Client: The target is a UspA domain protein from Solidesulfovibrio: MKILVAIDDSAFAGKVLETAVTMAVDKAAELTIISVASLLDDIDDMPPGMNDKLRAVAEKTVAAAKEAAAAKGVHAQTRVEQSESPASSIVTYAKEISADRIVIGHKGKSRLERLLVGSVAQGVVAHAPCSVFVVK

The starting minibinder is: HDDEDINELIEEAIELIKELLKILQSFLRSSDREGRKETRQAIIILLFVLKILDHIYEENQNGDGDDDDREFVRNVIAFLRKLLKFYRAR

The predicted pose of the binder on its target:
Amino acid sequence: MKILVAIDDSAFAGKVLETAVTMAVDKAAELTIISVASLLDDIDDMPPGMNDKLRAVAEKTVAAAKEAAAAKGVHAQTRVEQSESPASSIVTYAKEISADRIVIGHKGKSRLERLLVGSVAQGVVAHAPCSVFVVK
Amino acid sequence: HDDEDINELIEEAIELIKELLKILQSFLRSSDREGRKETRQAIIILLFVLKILDHIYEENQNGDGDDDDREFVRNVIAFLRKLLKFYRAR
């Protein structure tokens, strides 16, 4: 069984990861941790290297999550992607690895961020190739 | 000494962002549909900048800072000052 857990750098990521790690232990499943950095394009005068720094945040996120999973006996694979469409990246990668389940959070960081950025979870649920477990 | 410079730069960038957010929140209330869309995009960009600044701050506190961080934050400050000038003129 293969579980794909999608996390970001929000405070809620710890709960999402813990849920996926618990499932991986309970099911004796392989765990892959994905974080998708936003890709910003077509912004006038955008500081050089902004997309590189956003990717670095996602890389730190999966590295920390891998260590946290290892502390609970789960040796996870990690994946970082950068995309204008995080939901599409998660769905495509789930197909690529033949994931049996996607674990994802219902909301990002703040209420304002949710209103402005939209819901990655809604896009994943709508298009996923497998079961989706949404953590609240 | 270089660590002090990066922290000062980050503090300056955060103060500029705070001022911009006050102005942009006012524009969200008073703009038409197209103006609100433009204002939302600006706010989203500022939220991503804050995410990066928080990351740089943490890395530098842990001794893990990137050599190009100082120049990046200087470029952020220049970008924020240009935005602030633009929105203050409207």

Consultant: All structures and binding effects discussed here are inferred by computation, not measured.

Client: After p.Phe72Val, is the binder predicted to attach better?

Consultant: No, far less well. In the parent sequence, Phe72 on binder helix 3 rests against target Gly49, Met50 and Lys53. The variant has no reliable modelled pose, which suggests valine is too short to fill in for the ring.

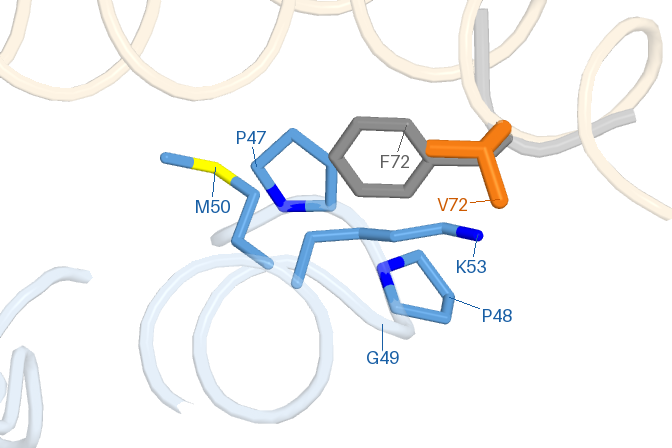
Binder p.Phe72Val near target Gly49, Met50 and Lys53, with the old side chain gray, the new one orange and target residues blue. Each close-up shows one of several predicted models, with close polar atoms joined by dashes; only those that persist from model to model count as bonds in the text.

Client: With p.Lys51Ile, p.Phe79Met and p.Lys82Ala, is predicted binding stronger or weaker?

Consultant: Weaker. On helix 2, Ile51 keeps target Val57 and meets Lys109, but loses the salt bridge to Asp9. On helix 3, Met79 retains only Pro47 of the target's Asp45–Pro47 stretch, and Ala82 cannot pair with Asp45. Any of these losses could contribute.

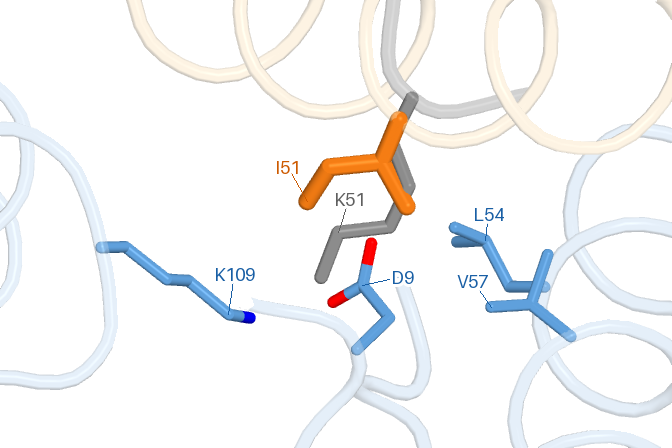
Binder p.Lys51Ile near target Asp9, Val57 and Lys109.

Client: Would p.Arg40His, p.Ile43Asp and p.Ile45His be worth keeping?

Consultant: No, predicted binding declines sharply. Binder positions 40 and 43, on helix 2, both let go of target Leu116, while His45 still touches target Ile43. Putting charged aspartate beside a hydrophobic patch is a plausible cost, though it is not tested alone.

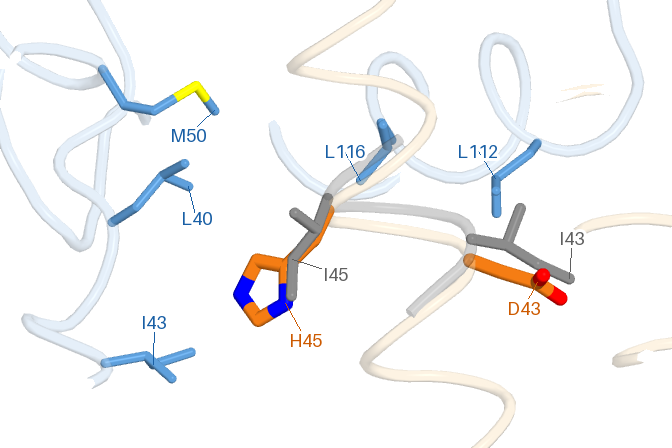
Binder p.Ile45His and p.Ile43Asp near target Ile43, Leu112 and Leu116.

Client: Is combining p.Asp69Glu, p.Phe72Tyr and p.Lys82Arg neutral for binding?

Consultant: No, it is predicted to be very detrimental. Glu69 loses the salt bridge to target Lys53, Arg82 only grazes Asp45, and Tyr72 trades Gly49 and Met50 for Pro47. The binder's Asp66 also parts from Lys53. The charges are preserved, so side-chain length and shape may matter on helix 3.

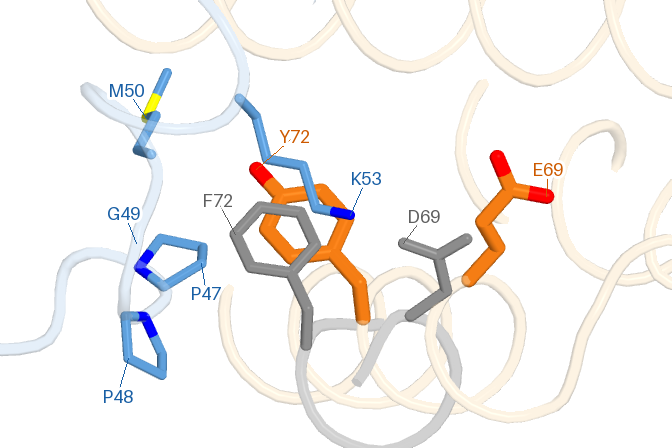
Binder p.Phe72Tyr and p.Asp69Glu near target Pro47, Met50 and Lys53.

Client: Does the binder attach better with p.His55Tyr?

Consultant: Yes, it is predicted to. His55 on helix 2 lies against target Val57 and Lys60; tyrosine keeps both and adds Ala56. Its larger ring probably covers more of this target helix. This variant becomes the parent sequence.

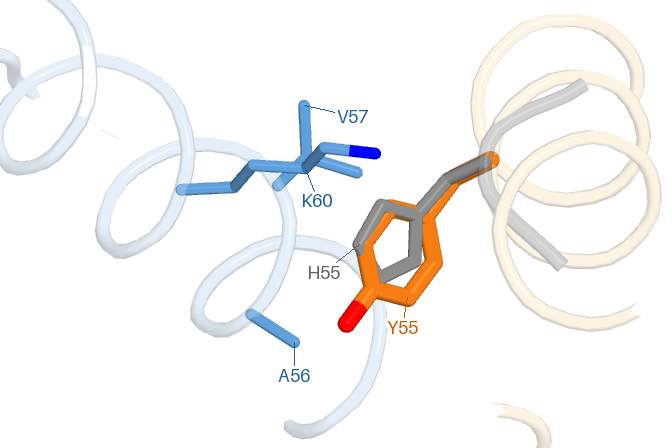
Binder p.His55Tyr near target Ala56, Val57 and Lys60.

Client: Stronger or weaker for p.Phe48Asn with p.Asp64Lys?

Consultant: Stronger, in the prediction. Phe48 on helix 2 sits against target Ser38, Leu40 and Leu54. Asparagine keeps the leucine contacts and hydrogen-bonds to Ser38, so a polar group may suit this spot. Loop position 64 makes no lasting target contact either way, but the effects cannot be separated. Both mutations join the parent sequence.

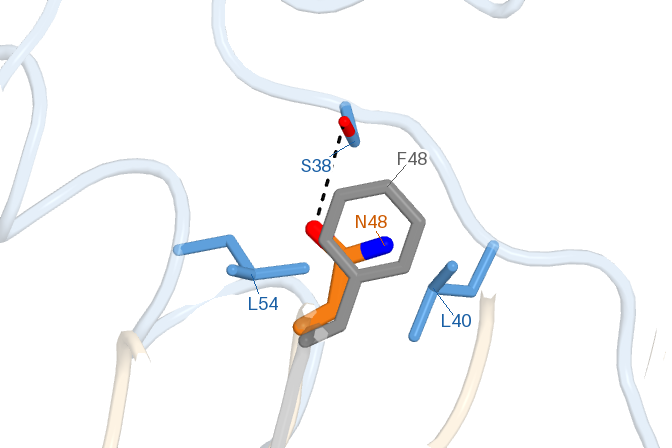
Binder p.Phe48Asn near target Ser38, Leu40 and Leu54.

Client: If p.Lys51Trp and p.Phe79Leu were adopted, would they be worth keeping?

Consultant: No, modelled binding falls steeply. Trp51 touches target Asp9 and Lys109, but gives up Leu54, Val57 and the salt bridge. Leu79 loses target Met46. Tryptophan may be too bulky here, leucine too small, or both.

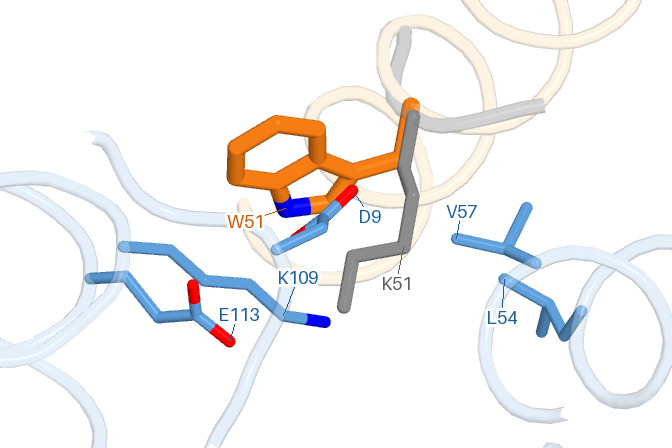
Binder p.Lys51Trp near target Asp9, Leu54, Val57 and Lys109.

Client: Are p.Glu4Asp, p.Val49Thr and p.Lys51Thr neutral together?

Consultant: No, they are predicted to be beneficial. Thr51 keeps target Leu54 and Val57 without reaching Asp9, so that salt bridge appears dispensable. Thr49 only brushes target Met50, where valine sat firmly, and loop position 4 has no steady contact before or after. A compact residue at 51 may fit well, but the contacts don't explain the gain. All three enter the parent sequence.

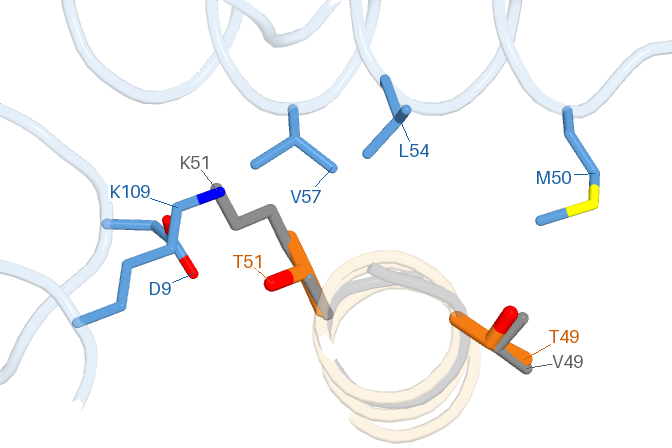
Binder p.Lys51Thr and p.Val49Thr near target Asp9, Met50, Leu54 and Val57.

Client: After p.Asp69Tyr, is attachment expected to improve?

Consultant: No, it is predicted to be much poorer. Asp69 forms a salt bridge with target Lys53, which uncharged tyrosine cannot, and no dependable pose emerges. Together with the earlier glutamate variant, this suggests the site wants a short acidic side chain.

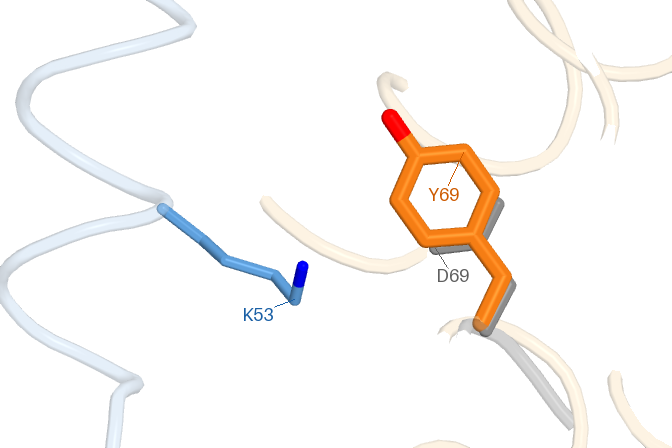
Binder p.Asp69Tyr near target Lys53, with the variant laid onto the earlier design's pose.

Client: Is the p.Glu34Ala variant's binding stronger or weaker?

Consultant: Neither; it is computed to be about equal. Neither glutamate nor alanine at this helix 2 position engages the target steadily, which may be why the charge is expendable. The parent sequence stays.

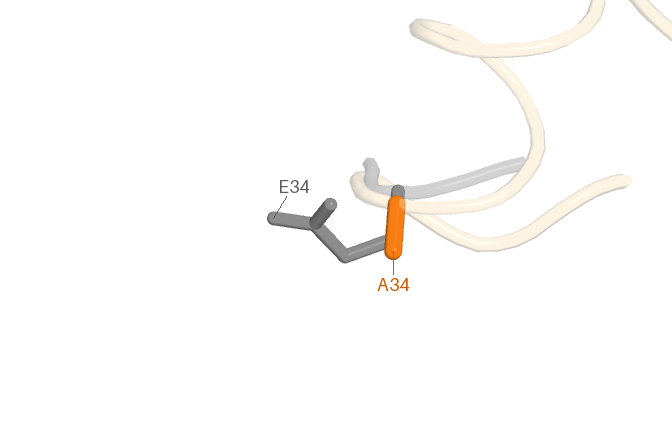
Binder p.Glu34Ala, with no target residue close enough to draw.

Client: Would p.Gln41Lys, p.Ala42Gly and p.Ile44Leu be worth adopting?

Consultant: Not especially; predicted binding barely changes, so they are dropped. On helix 2, Lys41 gains a salt bridge to target Asp41, position 42 still has no steady contact, and Leu44 meets target Val117 as isoleucine does. An added charge pair need not bring a net gain.

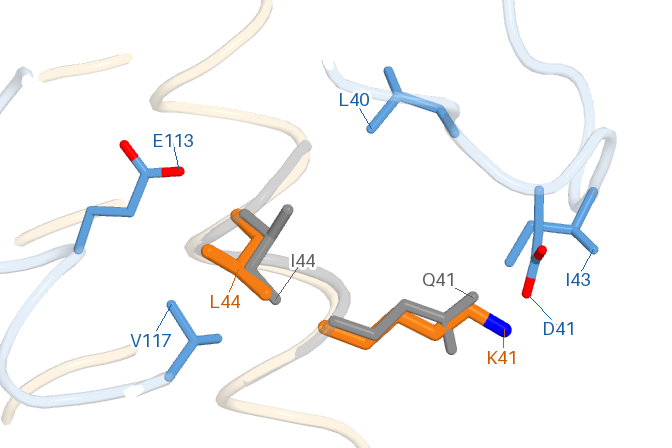
Binder p.Ile44Leu and p.Gln41Lys near target Asp41 and Val117.

Client: Is the set p.Leu28Tyr, p.Phe79Leu and p.Lys82Tyr neutral?

Consultant: No, the prediction is detrimental. Tyr28 on helix 1 keeps leucine's contact with target Leu116. However, Phe79 spans target Ile43, Asp45, Met46 and Pro47, while Leu79 holds only Met46, and Tyr82 loses the Asp45 salt bridge. A looser grip on this target loop is a likely cause.

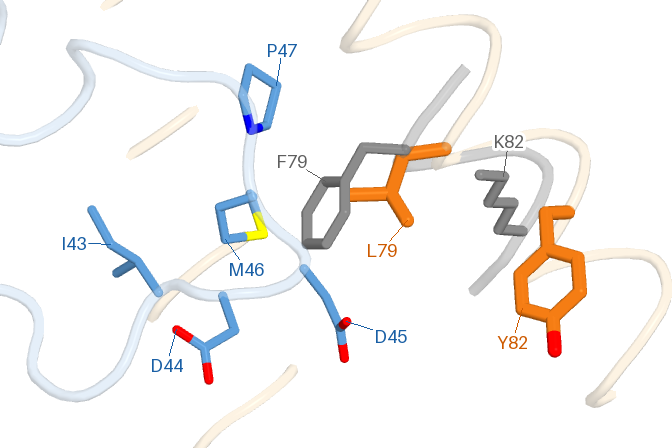
Binder p.Phe79Leu and p.Lys82Tyr near target Ile43, Asp45, Met46 and Pro47.

Client: Does p.Asn75Asp make the binder attach better?

Consultant: No, it is expected to attach about as before. Both similarly shaped side chains lie against target Pro47 from helix 3, and the added charge finds no partner. Asn75 stays.

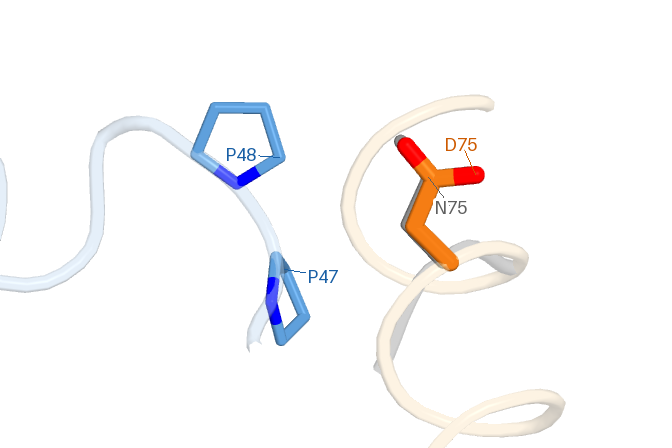
Binder p.Asn75Asp near target Pro47 and Pro48.

Client: Stronger or weaker with just p.Gln41Lys and p.Ile44Leu?

Consultant: Neither; the prediction is about level, and the parent sequence is unchanged. Leu44 again keeps target Val117. Lys41 now touches target Asp41 and Ile43 without a salt bridge, so that pairing looks unreliable. Leaving out p.Ala42Gly makes little difference.

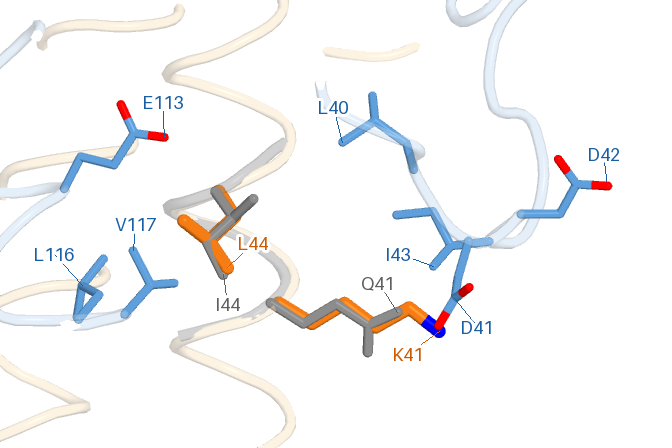
Binder p.Ile44Leu and p.Gln41Lys near target Asp41, Ile43 and Val117.

Client: Would p.Ile45Val be worth keeping?

Consultant: Not especially; computed binding hardly moves, so Ile45 remains. The shorter valine still reaches target Ile43, apparently supplying enough hydrophobic surface. Elsewhere, binder Asp54 comes near the like-charged target Asp9.

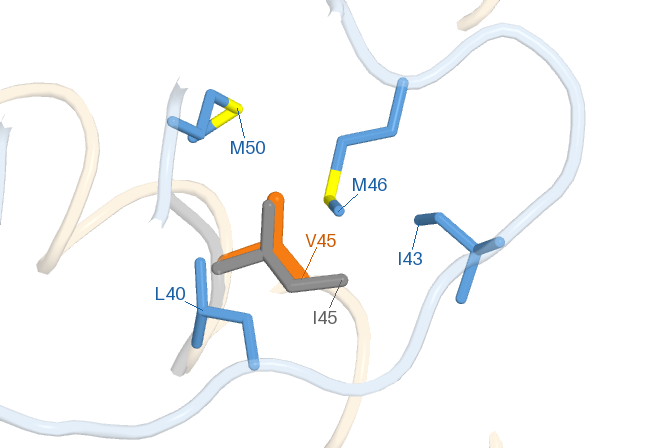
Binder p.Ile45Val near target Leu40, Ile43 and Met50.

Client: Is p.Asp54Glu neutral as far as binding goes?

Consultant: Yes, it is predicted to be neutral, and it is not adopted. Asp54 on helix 2 has no steady target contact in the parent sequence. The longer glutamate approaches target Asp9, but any repulsion seems too mild to matter.

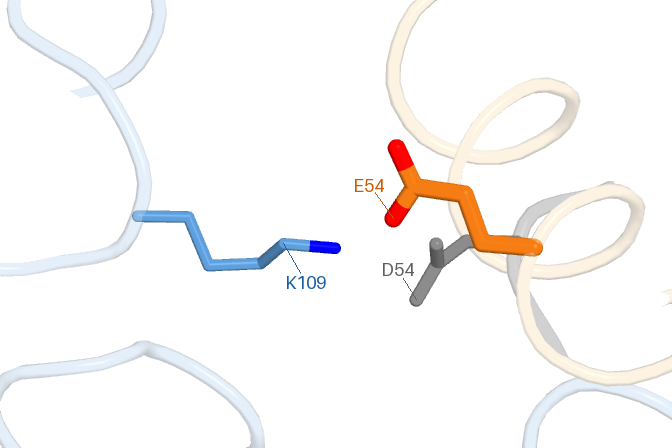
Binder p.Asp54Glu near target Lys109.

Client: Which design is best overall?

Consultant: The one carrying p.Glu4Asp, p.Phe48Asn, p.Val49Thr, p.Lys51Thr, p.His55Tyr and p.Asp64Lys. It has a confidently modelled interface and is predicted to bind far better than the starting design.

Its sequence is: HDDDDINELIEEAIELIKELLKILQSFLRSSDREGRKETRQAIIILLNTLTILDYIYEENQNGKGDDDDREFVRNVIAFLRKLLKFYRAR

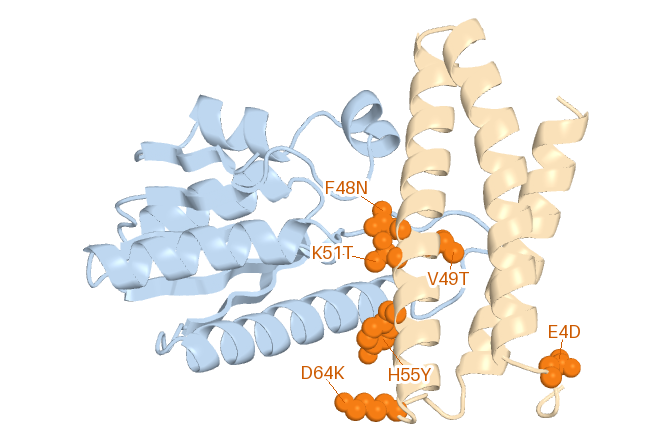
The whole final complex, with the target pale blue, the binder pale orange and side chains that differ from the start as orange spheres.

Client: What does this target want from a binder?

Consultant: On binder helix 2, the predictions favor tyrosine at 55 against target Ala56, Val57 and Lys60. They also favor asparagine at 48 for hydrogen bonding to target Ser38, and compact threonine at 51 against Leu54 and Val57, though both arrive alongside other mutations. Binder Leu28, Ile43, Ile44 and Leu47, with Arg40, cover the hydrophobic patch of target Leu112, Leu116 and Val117. Binder Ile52 sits on target Met50 and Leu54, and Glu59 pairs with Lys60.

On helix 3, they favor Asp69 and Phe72 around target Lys53 and Met50. With less certainty, they favor Phe79 across the target's Ile43–Pro47 loop and Lys82 paired with its Asp45.

The predictions argue most directly against shrinking binder Phe72 to valine or replacing Asp69 with tyrosine. Combined variants also caution against aspartate at 43, tryptophan at 51, and losing the ring at 79. The substitutions tried at 34, 41, 42, 44, 45, 54 and 75 are tolerated but bring no predicted gain.